Q: The target is an SprT domain-containing protein from Flavobacteriales, or possibly one domain of it: MILMRFIPVNAKEKIRDLINKHELNIIVVSERKTKRGDFRVYSNGLKKITLNQDSNKFRFLITLLHEISHQLVFQTFGNKVRPHGIEWKKVFKEISKAFMFDSIFPLSILNAFKMYLKNPKSSTDLDMELSMSLSEFDTLSDHFCIRQLEMGQLFLHKKKDIYKKISKKRKRYVCEKVSNRKLYLFQPNTLILEYNEKI

The starting minibinder is: EEPIVEYSFNDDAGDFAIEVNPNGDGNEEGREEQLQELIDQIKGLRKERGEREAEDLIEDLLEELKDDYLDEEEVKILKKLLQ

A model of the two together, with the target as the first chain:
């Protein structure tokens, strides 16, 4: 099963149990730029979960649990509740308990995920501690974030716009968009490309 | 074959860059303009993502901006205005 290639070894049996118990239809796809995964329901009643391939098995597992929780909530409440409301948060917290072991997650991720689970946000990208702990386990050679730049350095965001890193507020960085000179607030873990001026 | 329900885990959810207006930081009228610009950007996010999916993201975003760009009272006001 292709799915199991992307899951931490000690989590595979627990995921197999969830798949069988809830008859989950999970499809791993090539990396998409705008989403890590989704949950879909079709008019014939078919339910699908899709997940991007991800070399970071820990991020993949958390994304999978997020999408499974959408299906579980839908099975009980249909489309009548907020997607990431109290119902989703309870289910996500409950199914994640089975995975809260240092044999599955490195301690840094485990600690950050425990804190995140106290009040899970609609995306893990909105939690700086969890995002940072997960990024430690990304492929080292290809990994650049705004926090890694020096103040005053230029960067390319989404292969489109050039910004200059100006200063830091408490959480976000203030960056100037070169094309219009307007200021923008960016999360520290925003992925970017270094932009080097050529003479 | 289009889905009747779709919830997306967006890769750029925390990557929402917020345009700021530096000229209003020192007075009430300038601050009101800064907040209105934020409101307009959030309304644009609603249009892009759909109202149901965007609602949870907007709430989380306002809380994340608390003590960074917004104070606690401004978060409360914006949550009411954006309902």
């Amino acid at each position: 099963m292709i799915l199991m290639r992307f899951i931490p070894v000690n989590a595979k049996e627990k995921i197999r149990d969830l798949i069988n118990k809830h008859e989950l239809n999970i499809i791993v796809v090539s990396e998409r730029k705008t989403k890590r995964g989704d949950f879909r329901v079709y008019s014939n009643g078919l339910k699908k979960i899709t997940l991007n391939q991800d070399s970071n098995k820990f991020r993949f597992l958390i994304t999978l649990l997020h999408e499974i929780s959408h299906q579980l909530v839908f099975q009980t409440f249909g489309n009548k509740v907020r997607p990431h409301g109290i119902e989703w948060k309870k289910v996500f917290k409950e199914i994640s308990k089975a995975f809260m072991f240092d044999s599955i997650f490195p301690l840094s991720i485990l600690n950050a995920f425990k804190m995140y689970l106290k009040n899970p946000k609609s995306s893990t990208d909105l939690d700086m501690e969890l995002s940072m702990s997960l990024s430690e386990f990304d492929t080292l050679s290809d990994h650049f974030c705004i926090r890694q730049l020096e103040m005053g350095q230029l960067f390319l965001h989404k292969k489109k716009d050039i910004y200059k890193k100006i200063s830091k507020k408490r959480k976000r960085y203030v960056c100037e968009k070169v094309s219009n000179r307007k200021l923008y607030l960016f999360q520290p873990n925003t992925l970017i490309l270094e932009y080097n001026e050529k003479i | 074959e289009e889905p009747i329900v779709e919830y997306s885990f967006n890769d750029d959810a925390g990557d929402f860059a917020i345009e700021v207006n530096p000229n209003g930081d020192g007075n009430e009228e300038g601050r009101e303009e800064q907040l209105q610009e934020l409101i307009d950007q959030i309304k644009g996010l609603r249009k892009e993502r759909g109202e149901r999916e965007a609602e949870d993201l907007i709430e989380d975003l306002l809380e994340e901006l608390k003590d960074d760009y917004l104070d606690e009272e401004e978060v409360k006001i914006l949550k009411k205005l954006l309902q």

A: All structures and outcomes here come from computed predictions, and no affinity has been measured.

Q: Binder loop residue Ala13 only grazes the target's Ser123 and Leu126. What does Ala13Ile do?

A: Predicted affinity is about the same. Isoleucine packs against Leu126, while binder Asp11 stops packing on target Thr34. The starting sequence remains the working design.

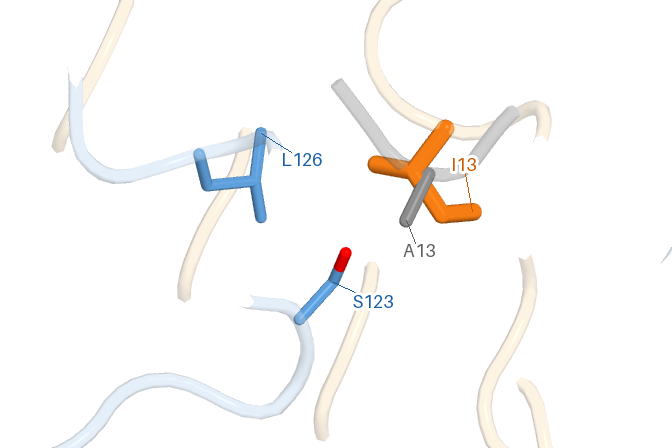
Ala13Ile near Ser123 and Leu126, with the old side chain gray, the new one orange and target residues blue. Here and below, any dashes link polar atoms that lie close in one sampled model; the text goes by what most predictions agree on, which may be fewer bonds.

Q: Next is Glu2Phe/Phe9Asn/Asp67Glu. Glu2 brushes target Tyr42, and Asp67's backbone hydrogen-bonds to target Arg170. Phe9, in the first strand, bonds backbone to backbone with target Arg36 and Gly37 and packs on Arg36, Thr63, His66, Ser123 and Thr124.

A: The mutant is level by the score and is not kept. Phe2 stays peripheral, and Glu67 merely skims target Lys171. Asn9 loses most of the packing but hydrogen-bonds to the Arg36 and Gly37 backbone, which may compensate.

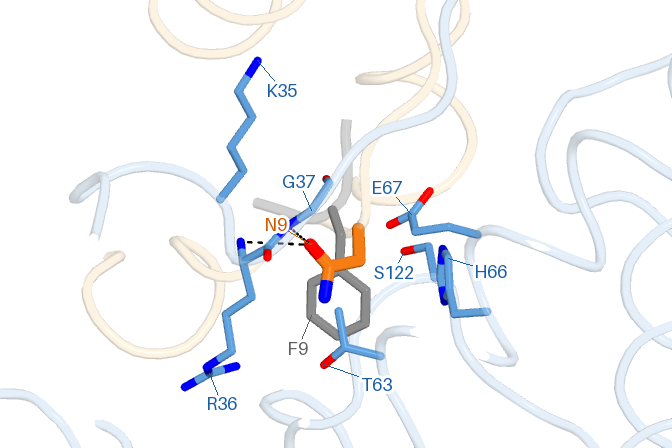
Phe9Asn among target Arg36, Gly37, Thr63 and His66.

Q: And Phe9Tyr alone, at that same strand position?

A: Predicted binding is essentially unchanged, so Phe9 stays. Tyrosine retains the backbone pairing and much of the packing, and adds hydrogen bonds to target Thr124, apparently for no net gain.

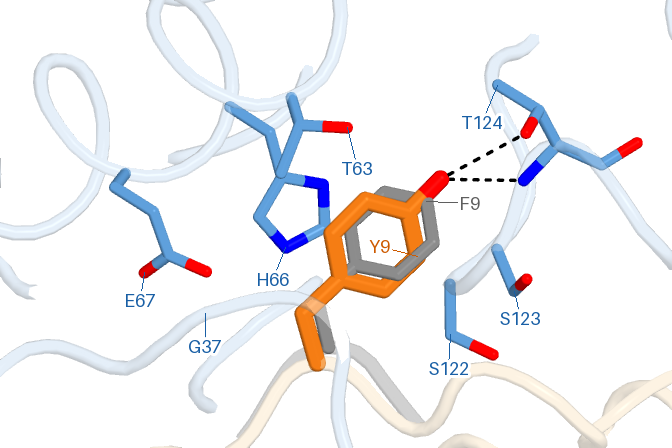
Phe9Tyr with target Thr63, His66, Ser123 and Thr124.

Q: What about Glu1Gln, where the binder's tip lightly touches target Tyr42?

A: It is expected to bind about equally well and is not adopted. Glutamine is just as marginal, so the charge here probably matters little.

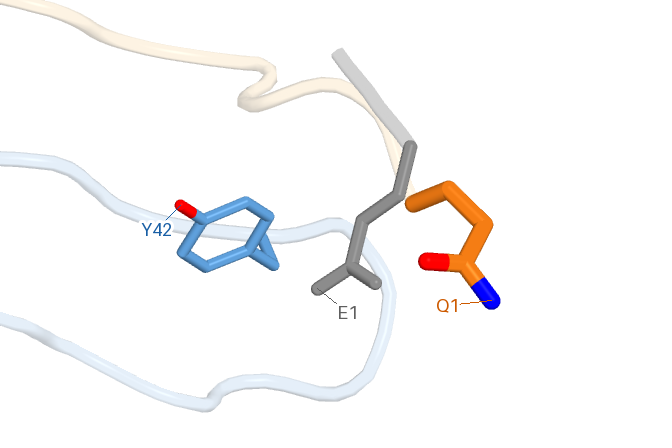
Glu1Gln beside target Tyr42.

Q: Strand residue Tyr7 pairs with the backbone of target Phe39 and packs on Phe39, His70 and Pro83. How does Tyr7Val fare?

A: It is predicted to bind worse and is dropped. No reliable bound structure emerges, but valine is probably too short to fill the ring's place among those residues.

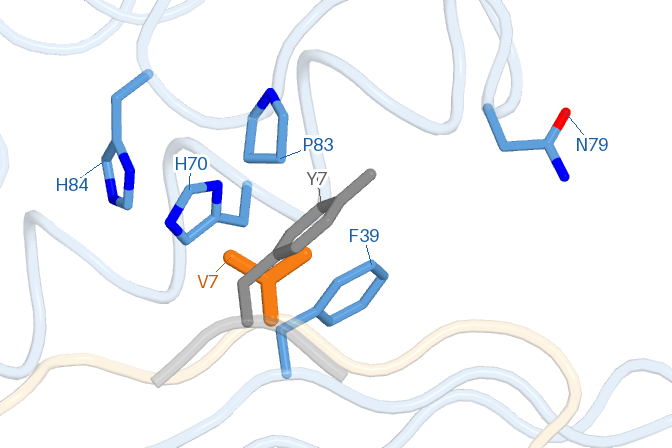
Tyr7Val with target Phe39, His70 and Pro83.

Q: Glu55, in the second helix, just reaches target Arg82. What follows from Glu55Asp?

A: Predicted affinity holds steady, and the working design stands. Asp55 hydrogen-bonds to Arg82 through its backbone, but this edge position seems indifferent to the acid's length.

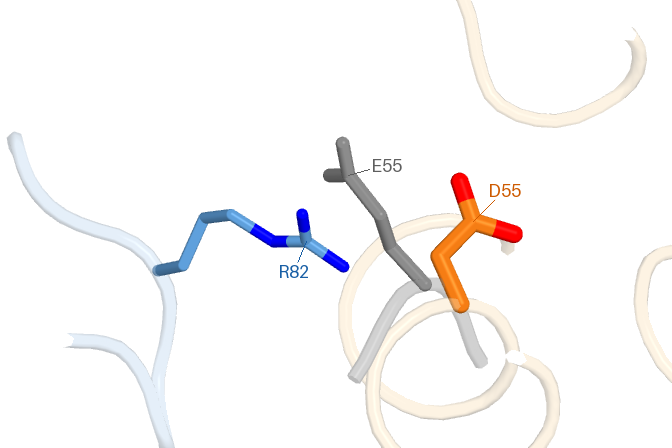
Glu55Asp near target Arg82.

Q: Leu65, in the same helix, packs on target Arg172. What about Leu65Asp?

A: This mutant is inferior by the score and is discarded, with no trustworthy pose to inspect. An acid might seem to suit arginine, but losing leucine probably costs nonpolar packing and may destabilize the helix.

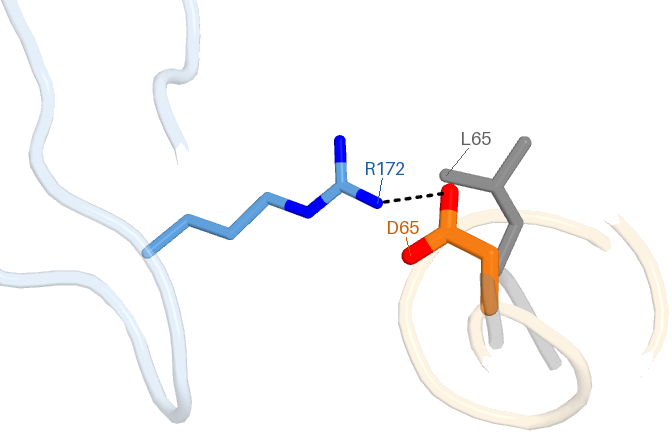
Leu65Asp beside target Arg172.

Q: Now Phe9Tyr/Asp11Thr/Tyr69Ala. Phe9 lies against target Thr63 and His66, and helix residue Tyr69 against target Leu185. Loop residue Asp11 contacts target Thr34 and Lys35 and salt-bridges Arg36, with the target's Asp125 nearby.

A: Predicted affinity is far higher, and this becomes the working design. Tyr9 again bonds to Thr124, and Ala69 packs on target Arg172. Thr11 gives up the salt bridge but adds hydrogen bonds to the backbone of target Lys33 and Thr34, and may relieve repulsion from Asp125. Since Phe9Tyr alone was neutral, the gain probably needs at least one of the other substitutions, though neither is isolated.

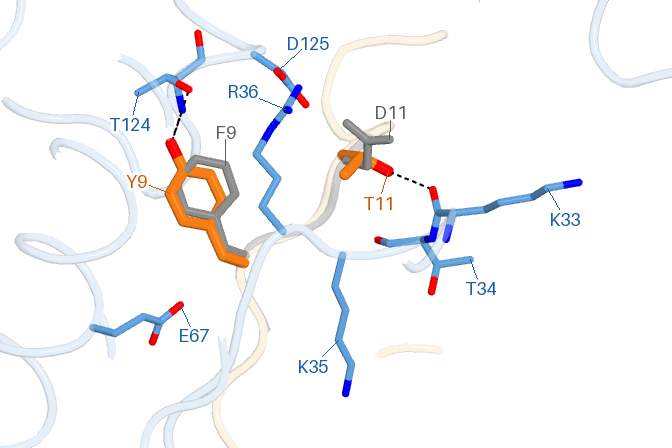
Phe9Tyr and Asp11Thr with target Lys33, Thr34, Arg36, Thr124 and Asp125.

Q: Loop residue Glu19 salt-bridges target Lys182 and rests on Tyr184. What does Glu19Phe do?

A: It is predicted to diminish binding, so Glu19 stays. Phenylalanine packs on both residues, which apparently cannot make up for the lost charge pair.

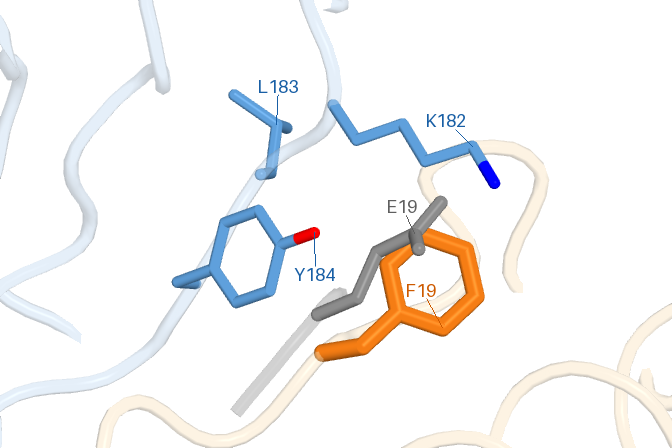
Glu19Phe with target Lys182 and Tyr184.

Q: Helix residue Asp68 forms salt bridges with target Arg170 and Arg172 and packs on Lys171. How about Asp68Trp?

A: The mutant is expected to be a weaker binder and is set aside. Tryptophan lies instead against target Lys169, Val174 and Leu185. This basic stretch likely prefers an acid to a bulky ring.

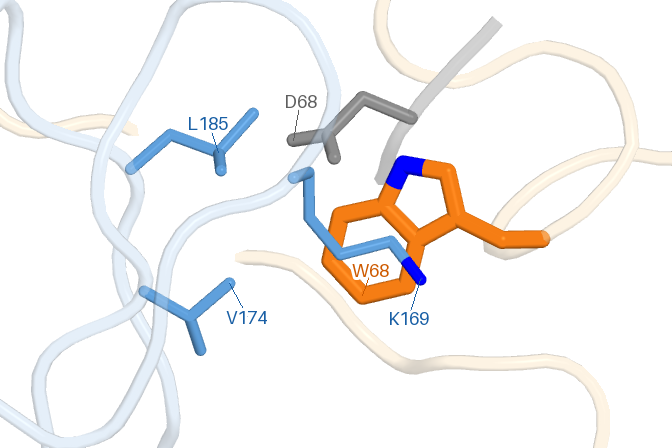
Asp68Trp with target Lys169, Val174 and Leu185, the old binder laid onto the new pose.

Q: Next is Val5Trp/Gly14Gln/Asp60Tyr. Strand residue Val5 pairs with target Val41 and packs on it and Asn79. Gly14 grazes target Asp125, Leu126 and Gln187, while helix residue Asp60 packs on target Lys121 and hydrogen-bonds to Ser122.

A: Predicted affinity is far lower, and none is kept. The complex cannot be modelled with confidence. Tryptophan may crowd the strand pairing, or tyrosine may break the Ser122 bonds, but the blame cannot be assigned.

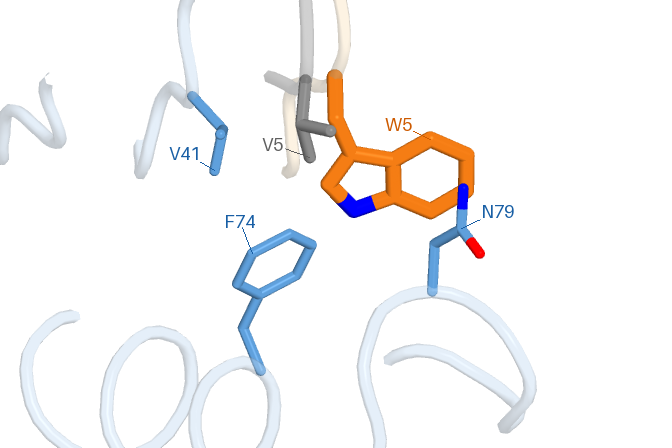
Val5Trp with target Val41, Phe74 and Asn79.

Q: Ala69 now sits against target Arg172. What happens with Ala69Arg?

A: It is predicted to bind far worse, so alanine stays. No dependable pose results. Repulsion from Arg172 is a plausible cause, more so than size alone, since the starting design accommodated tyrosine here.

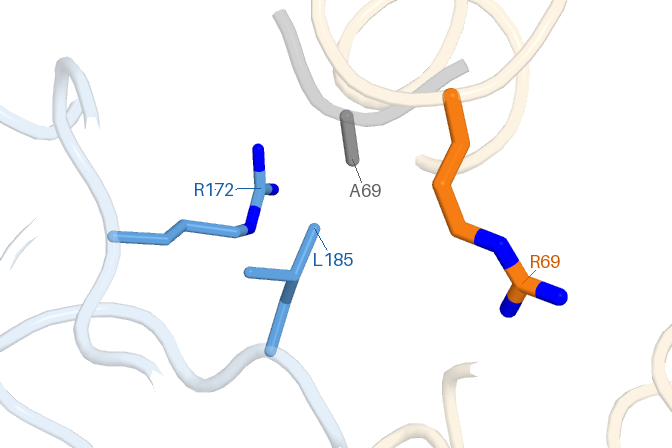
Ala69Arg near target Arg172 and Leu185, the variant laid onto the earlier design's pose.

Q: What of Gly14Asn alone, in the loop skimming target Asp125, Leu126 and Gln187?

A: It is predicted to boost binding and becomes the working design. Asn14 packs on Leu126 and Gln187, and its backbone hydrogen-bonds to Gln187. Neighboring binder Asp15 also gains contacts with target Gln187 and Thr190, so a modest polar side chain may help seat the loop.

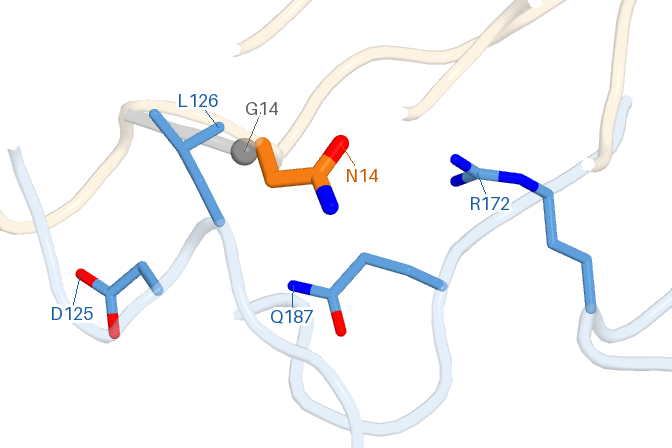
Gly14Asn with target Asp125, Leu126, Arg172 and Gln187.

Q: Strand residue Ile4 pairs with the backbone of target Val41 and packs on Val41, Tyr42 and Ser43. What does Ile4Gly do?

A: The mutant is far inferior by the score and is dropped. Glycine hardly meets Val41, and binder Pro3 and Val5 lose packing too. Isoleucine probably supplies both nonpolar surface and a preference for strand geometry that glycine lacks.

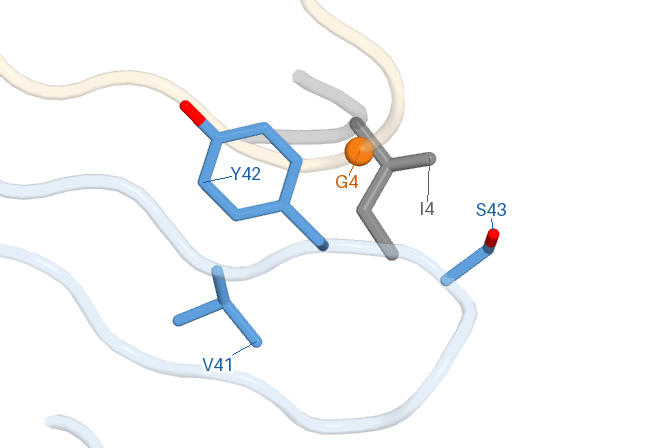
Ile4Gly with target Val41, Tyr42 and Ser43.

Q: Loop residue Ile18 bonds backbone to backbone with target Leu185. And Ile18Leu?

A: This is expected to be a stronger binder, and it takes over as the working design. Leucine keeps the backbone bond and adds packing on Leu185, perhaps because branching farther out improves the fit. Binder Asn14 now hydrogen-bonds to target Arg172, while its backbone bond to Gln187 is lost.

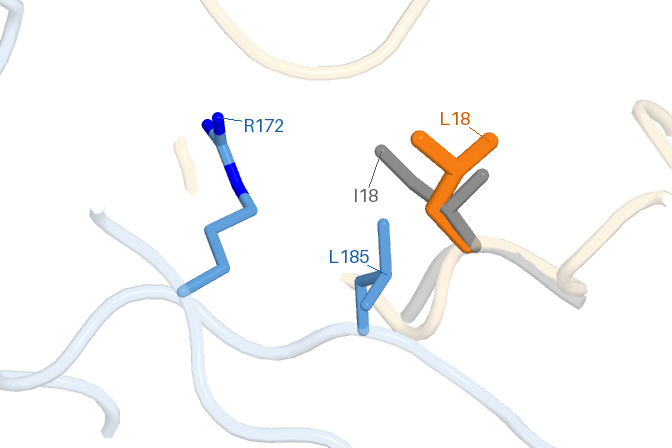
Ile18Leu with target Arg172 and Leu185.

Q: In this background Ala13 lightly touches target Leu126. How does Ala13Ile fare here?

A: Predicted affinity is lower, so alanine stays. Isoleucine packs on Leu126 as before, and the contacts do not explain the decline. A substitution's effect can evidently depend on the surrounding sequence.

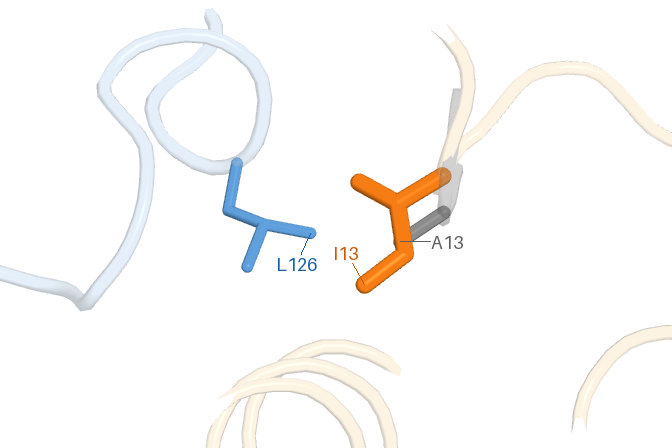
Ala13Ile beside target Leu126.

Q: Which design is best overall?

A: The one carrying Phe9Tyr/Asp11Thr/Gly14Asn/Ile18Leu/Tyr69Ala, which is predicted to bind far better than the start and has a confidently modelled interface: EEPIVEYSYNTDANDFALEVNPNGDGNEEGREEQLQELIDQIKGLRKERGEREAEDLIEDLLEELKDDALDEEEVKILKKLLQ

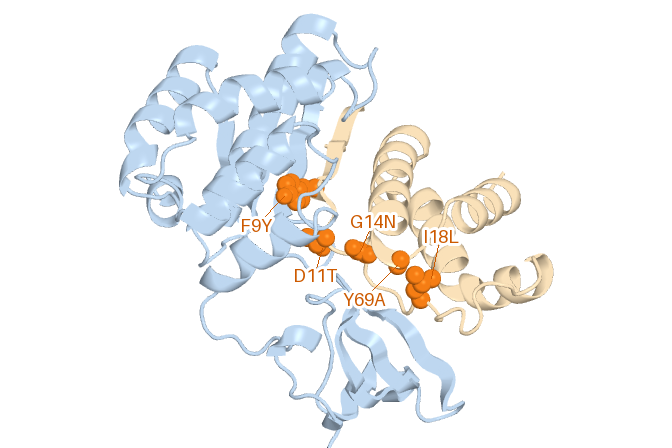
The final complex, target pale blue and binder pale orange, with side chains that differ from the start as orange spheres.

Q: What does this target want from a binder?

A: The predictions favor backbone pairing along two stretches: binder residues 4 to 11 against target Thr34 to Val41, and binder 18 and 20 against target Leu185 and Leu183. On the binder, they favor a branched nonpolar side chain at 4, an aromatic ring at 7, leucine at 18 and 65, and asparagine at 14. Acids at 19 and 68 suit the target's Lys182, Arg170 and Arg172. Thr11 and Ala69 are supported only jointly, alongside Tyr9, while position 9 itself appears tolerant.

The predictions argue against shrinking binder residues 4 or 7, swapping those acids for aromatic rings, or placing aspartate at 65, arginine at 69 or isoleucine at 13. Added packing alone does not reliably raise predicted affinity, especially when it costs a salt bridge.